User: The target is serine/threonine-protein kinase TOR-like, possibly just one domain of it.
Target sequence: MHLLFPALIRLFKVDASVEVRRGAIKILTRLIPCVQVTGHISSLVHHLKLVLDGNKEELRKAAIDALHCLAHALGEDFTIFIPSIHKLMV
Starting nanobody: QVQLAESGGGLVQPGGSLRLSCSASGGFDRLEFFGWYRQAPGKQRELVASITTILGPRTNYADSVKGRFTISRDNVEKRVYLEMNNLKPEDTAVYYCNAYGLGRDYWGQGTQVTVSS

A model of the two together, with the target as the first chain:
Amino acid sequence: MHLLFPALIRLFKVDASVEVRRGAIKILTRLIPCVQVTGHISSLVHHLKLVLDGNKEELRKAAIDALHCLAHALGEDFTIFIPSIHKLMV
Amino acid sequence: QVQLAESGGGLVQPGGSLRLSCSASGGFDRLEFFGWYRQAPGKQRELVASITTILGPRTNYADSVKGRFTISRDNVEKRVYLEMNNLKPEDTAVYYCNAYGLGRDYWGQGTQVTVSS
């Protein structure tokens, strides 16, 4: 578990293909409700922010999904990353 | 469920301006990505401008429109706009609003923009 998230985050990096990076974000999104993410929140949000800062719309959309899943899994623990995230928790 | 509606297209002379608007019925606040795409005859649909607001606002523009087009999102009026200035014949296309949220893309029906003298 603790090695899985660092490995997925490494695949978000710019020097991997768009397909590999998108796949890693999609795997992350499917794992968030299935595993305990508490120790990885800051790292996951940081690297998902870097994807949002990029210019690949497919990756940005995938990052939105991952952040939405994170918000649902963590509830109030996630609210420090507001304000837009509150809308996803509804 | 979510339905997008575009408006503001039309015929304009080179150097003119238009403002496109996109509204979303049944879910505007849950849509964290909006994009304007365009498609000219015989060409592939291309991204023109996008805005995301999750974790702070971010905009992106195609190089061909930087400095001329501005995307904005108004959460009070629940609309996304594309301000198009200094229009050129090359901007002639059908413009589509795209939104993303809740794991899904949504597309409008498109609005024609024609730039001709």
């Amino acid at each position: 578990m603790h090695l899985l998230f660092p490995a997925l985050i490494r695949l978000f990096k710019v020097d991997a293909s768009v397909e590999v990076r998108r796949g890693a974000i999609k795997i992350l999104t499917r794992l968030i409700p299935c595993v305990q993410v508490t120790g990885h929140i800051s790292s996951l949000v940081h690297h998902l922010k870097l994807v949002l800062d990029g210019n690949k719309e497919e990756l940005r959309k995938a990052a939105i999904d991952a952040l939405h899943c994170l918000a649902h899994a963590l509830g109030e623990d996630f609210t420090i990353f507001i304000p837009s995230i509150h809308k996803l928790m509804v | 469920q979510v339905q997008l509606a575009e408006s503001g297209g039309g015929l304009v002379q080179p150097g003119g301006s238009l403002r496109l608007s996109c509204s979303a019925s049944g879910g505007f606040d849950r849509l964290e990505f909006f994009g304007w795409y365009r498609q000219a005859p015989g060409k592939q649909r291309e991204l023109v401008a996008s805005i995301t607001t999750i974790l702070g606002p971010r905009t992106n523009y195609a190089d061909s429109v930087k400095g001329r087009f501005t995307i904005s999102r108004d959460n009070v009026e629940k609309r996304v706009y594309l301000e198009m200035n200094n229009l050129k014949p090359e901007d002639t296309a059908v413009y589509y609003c795209n939104a993303y949220g809740l794991g899904r893309d949504y597309w409008g029906q498109g609005t024609q923009v024609t730039v001709s003298s």

Model: All the structures and binding outcomes here are predicted by modelling the two proteins together, and none is measured.

User: Numbering each chain sequentially, classify the predicted effect of the binder mutations I54->T and R58->F on binding as increased, decreased or unchanged.

Model: Decreased, by a lot. In the starting design, I54 in CDR2 rests against the target's L52, L67 and I85, while nearby R58 touches the target's L52 and forms a salt bridge with its D53. The variant has no reliable binding pose. Threonine offers less nonpolar surface and phenylalanine cannot pair with an acid, so either could be responsible.

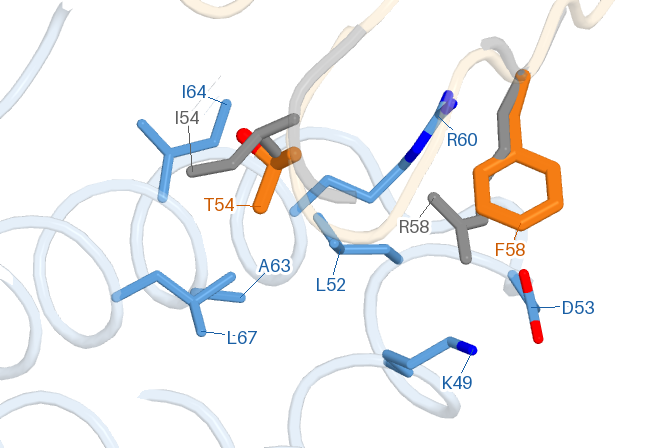
I54->T and R58->F overlaid on the earlier pose near target L52, D53 and L67, with old side chains gray, new ones orange and target residues blue. These views use one predicted model apiece and draw its polar contacts as dashes; only those that persist from model to model count as bonds in the text.

User: Is R30->P a predicted upgrade over the incumbent, the best design so far?

Model: No, it's a steep downgrade, and the model cannot place the binder with confidence. R30, in CDR1, has no stable contact with the target, so lost contacts don't explain this. Proline restricts the backbone and may reshape the loop in this particular sequence.

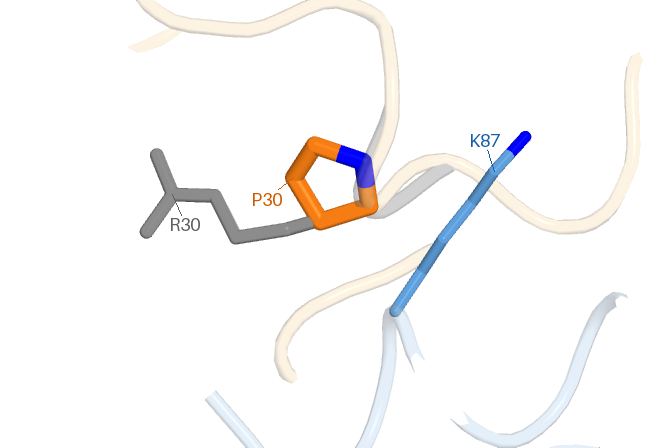
R30->P overlaid on the earlier pose, with target K87.

User: True or false: R58->L would cost the binder some predicted binding.

Model: True, much of it is lost, and no convincing pose remains. Leucine could mimic the nonpolar stem of arginine against the target's L52, but it cannot make the salt bridge to D53. That pairing seems to outweigh the drawback of having a positive charge near the target's K49.

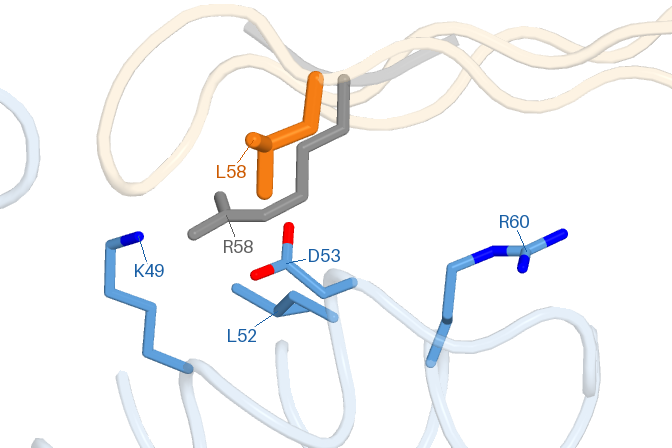
R58->L beside target K49, L52, D53 and R60.

User: Would Y100->Q hurt how this binder sticks to the target?

Model: Yes, it's predicted to hurt badly. Y100, in CDR3, lies against the target's K61 and D65 and hydrogen-bonds to D65. With glutamine, the binder's placement becomes uncertain. An amide can hydrogen-bond too, but it probably cannot replace the ring's broad surface and reach.

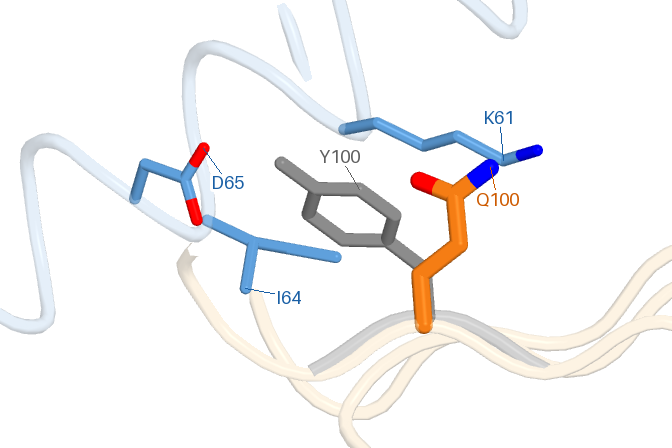
Y100->Q overlaid on the earlier pose, with target K61, I64 and D65.

User: Suppose someone swaps in T52->E and N98->D. Would that be an upgrade for binding?

Model: No, a large predicted downgrade, with no dependable pose. T52 in CDR2 only grazes the target's R60 and I64, and N98 in CDR3 hydrogen-bonds to the target's K61. Acids might seem to suit those basic residues, but charges are costly to bury, and the binder's D105 already pairs with K61. The two mutations' effects can't be separated.

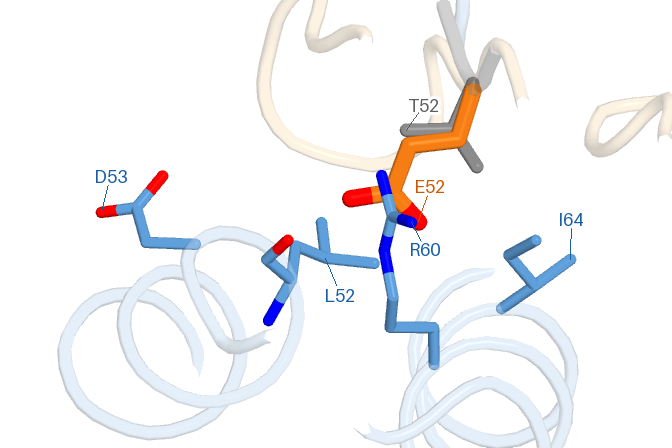
T52->E overlaid on the earlier pose, near target R60 and I64.

User: True or false: relative to the incumbent, D29->E with I54->M would favor binding.

Model: False; the pair is predicted to disfavor it strongly, leaving the pose unresolved. D29 in CDR1 has no consistent target contact, whereas I54 sits on the target's L52, L67 and I85. Flexible methionine may fit that patch less snugly than branched isoleucine, though an effect of E29 on its loop is also possible.

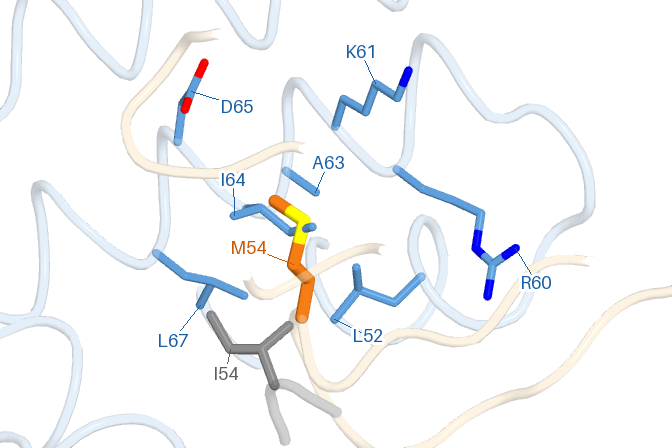
I54->M overlaid on the earlier pose, near target L52, I64 and L67.

User: Classify the effect of T53->Q on binding: increased, decreased or unchanged?

Model: Increased in the prediction, so this candidate becomes the incumbent. Neither threonine nor glutamine at this CDR2 position keeps a steady hold on the target. However, the binder's L55 gains a contact with the target's I82, which suggests an indirect benefit from how the loop settles.

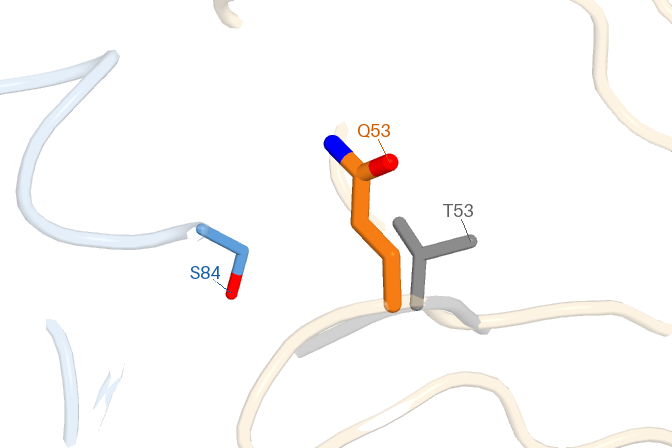
T53->Q with target S84.

User: Is R58->A an upgrade over the incumbent?

Model: No, it's a major downgrade in predicted binding, and no trustworthy pose emerges. Alanine is too short to lean on the target's L52 as arginine does, and has no charge for D53. Phenylalanine, leucine and alanine differ in size, yet all lack the salt bridge, which points to charge as the likely requirement.

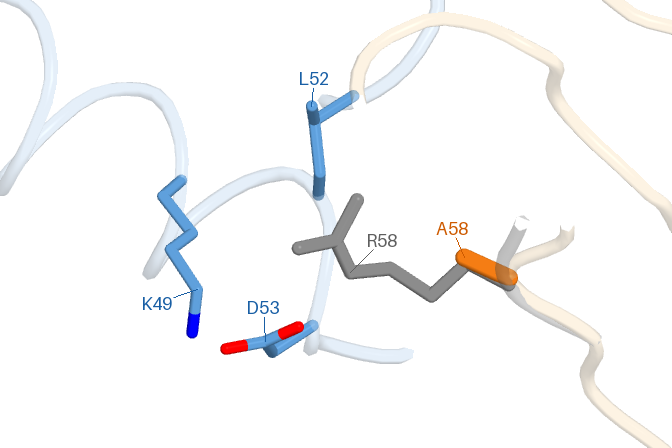
R58->A overlaid on the earlier pose, with target K49, L52 and D53.

User: True or false: L55->Y would cost the binder some binding.

Model: True, the predicted loss is large. L55 in CDR2 nestles among the target's V45, K49, L52, L67 and I82, and the tyrosine variant cannot be positioned reliably. A rigid ring with a polar tip is probably too bulky for this mostly nonpolar pocket.

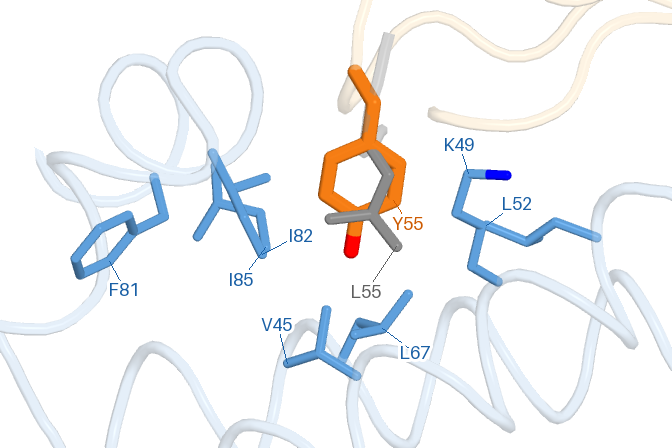
L55->Y overlaid on the earlier pose, among target V45, K49, L52, L67 and I82.

User: Would E32->D hurt the binder's hold on the target?

Model: No, it should help, according to the model, and it joins Q53 in the new incumbent. This CDR1 residue touches the target's I64 both before and after, so the contacts don't account for the gain. The shorter acid may simply sit more comfortably there.

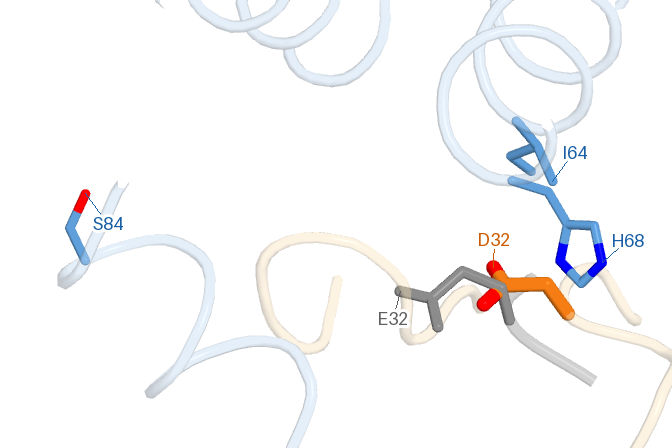
E32->D with target I64, H68 and S84.

User: Suppose G56->T goes in. Would that improve binding?

Model: No, it's a severe predicted downgrade, with no well-defined complex. G56 makes no lasting target contact, but it lies in CDR2 between the binder's L55 and R58. Glycine allows backbone angles that threonine resists, so the mutation may distort the turn that presents those side chains.

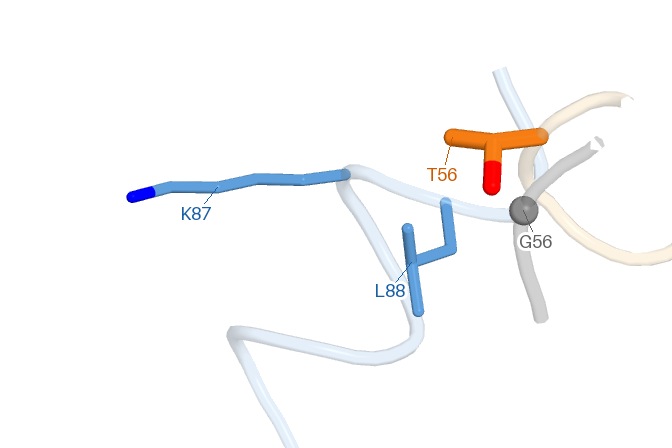
G56->T overlaid on the earlier pose, with target K87 and L88.

User: True or false: compared with the incumbent, D105->N would favor binding.

Model: False; it is expected to disfavor binding heavily. D105 in CDR3 forms a salt bridge with the target's K61, and the asparagine variant finds no credible pose. The two side chains are nearly the same shape, so the missing negative charge is the likely cause.

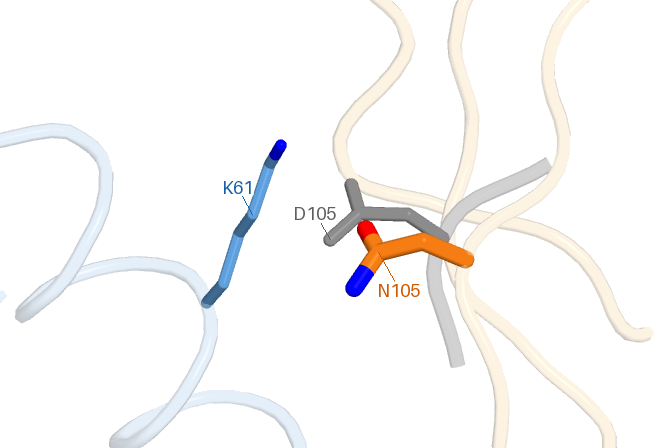
D105->N overlaid on the earlier pose, with target K61.

User: How would you classify binding with F33->Y and Y100->D: increased, decreased or unchanged?

Model: Decreased, and the predicted pose shifts. In CDR1, F33 lies against the target's E57 and K61, but Y33 keeps only K61. D100 still touches K61 and forms a salt bridge with the target's K26, yet it puts a negative charge beside D65, where tyrosine makes a hydrogen bond.

Elsewhere, the binder's D32 moves from the target's I64 to H68, and its Y37 gains hydrogen bonds to the target's E58 and K61. The binder's S50 loses its hydrogen bond to R60, and I54 leaves L67. Repulsion from D65 plausibly drives the shift, though neither mutation is tested alone.

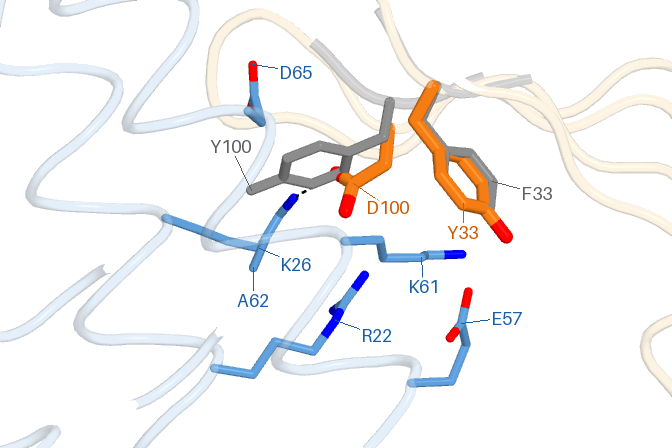
F33->Y and Y100->D with the old binder overlaid on the new pose, near target K26, E57, K61 and D65.

User: Are R30->P and F33->Y together an upgrade over the incumbent?

Model: Yes, they're a predicted upgrade, and both carry forward. Y33 keeps phenylalanine's contacts with the target's E57 and K61, adds a hydrogen bond to E57 and also reaches I64. P30, like the arginine, has no regular target contact. The new hydroxyl is an appealing explanation, but the credit can't be assigned to one mutation. Since R30->P alone fares very poorly in the starting design, its effect seems to depend on the surrounding sequence.

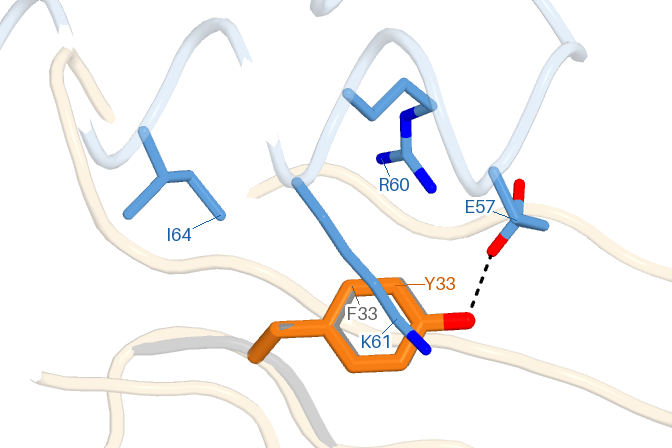
F33->Y with the old binder overlaid on the new pose, near target E57, R60, K61 and I64.

User: True or false: G103->S would give up some binding.

Model: False; predicted binding is retained at about the same level, and the incumbent stays. G103 in CDR3 hydrogen-bonds to the target's D65 through its backbone, and serine also bonds to D65. The small side chain seems to fit without adding much.

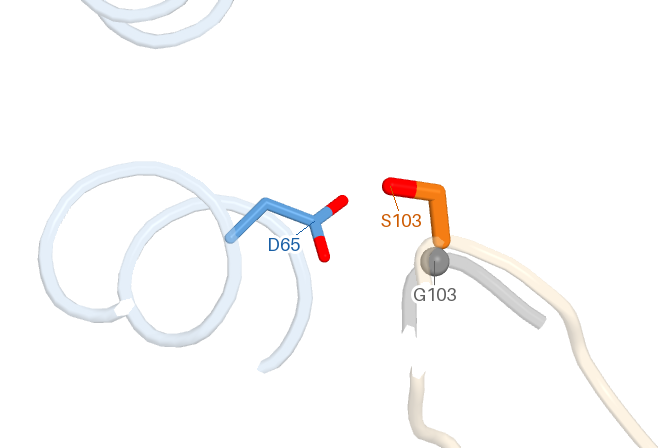
G103->S beside target D65.

User: Would D105->E hurt binding?

Model: No, the prediction shows no real effect, so the incumbent keeps D105. Glutamate preserves the salt bridge with the target's K61. It also comes close to the target's negatively charged E58, while the binder's L102 gains a contact with the target's H68, and these may roughly cancel.

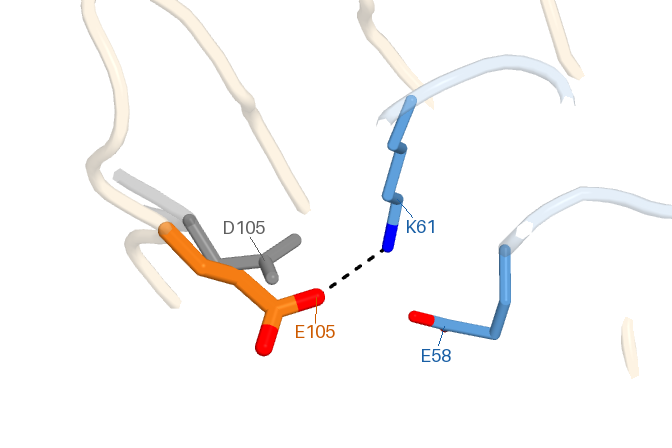
D105->E with target E58 and K61.

User: Suppose D105->Q is swapped in. Would that be an upgrade?

Model: No, a large downgrade in predicted binding. The salt bridge with the target's K61 gives way to a neutral hydrogen bond. The binder's Y33 and T52 also lose touch with the target's I64, and its S50 no longer bonds to R60. Both acids work here and both amides fare badly, so charge appears to matter more than length.

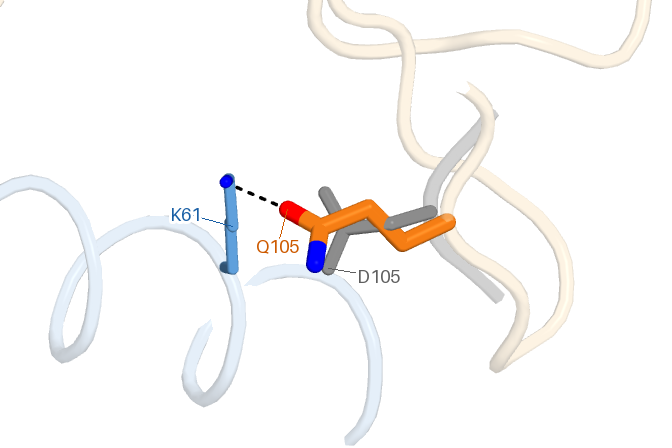
D105->Q beside target K61.

User: Which design is best overall, and what does this target want from a binder?

Model: The best carries R30->P, E32->D, F33->Y and T53->Q. Its predicted binding is far better than the starting design's, and its interface is modelled with confidence.
Final sequence: QVQLAESGGGLVQPGGSLRLSCSASGGFDPLDYFGWYRQAPGKQRELVASITQILGPRTNYADSVKGRFTISRDNVEKRVYLEMNNLKPEDTAVYYCNAYGLGRDYWGQGTQVTVSS

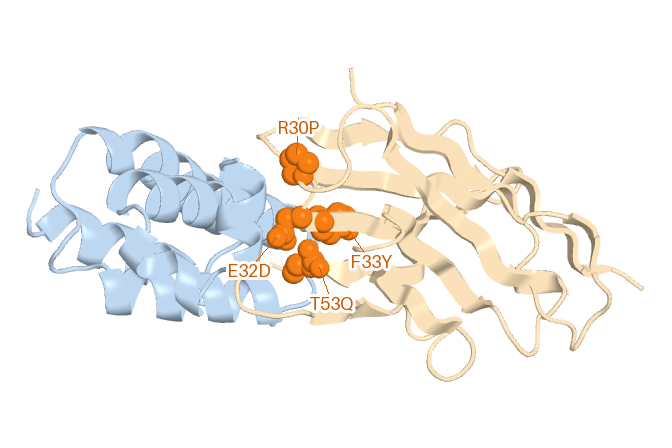
The whole final complex, with the target pale blue, the binder pale orange and side chains that differ from the start as orange spheres.

The predictions favor a nonpolar anchor in CDR2, with branched aliphatic side chains at binder positions 54 and 55 covering the target's L52 and L67, and L55 also reaching V45 and I82. Beside it, they favor glycine at 56 and arginine at 58 to pair with the target's D53.

Around the target's K61, they favor an acid of either length at binder position 105, a hydrogen bond from N98, and tyrosine at 100, which also bonds to the target's D65. Glycine or serine at 103 serves D65 too. In the best design, Y33 spans the target's E57, K61 and I64, while the binder's S50 and framework N60 add hydrogen bonds to E57. The subtler mutations to D32 and Q53 each help in the model without forming a new contact of their own.

The predictions argue against removing the charge at binder position 58 or 105, putting a bulky ring at 55, replacing G56 with threonine or giving up the ring at 100. Replacing I54 or adding acids at 52 and 98 also looks risky, though that evidence comes only from paired mutations.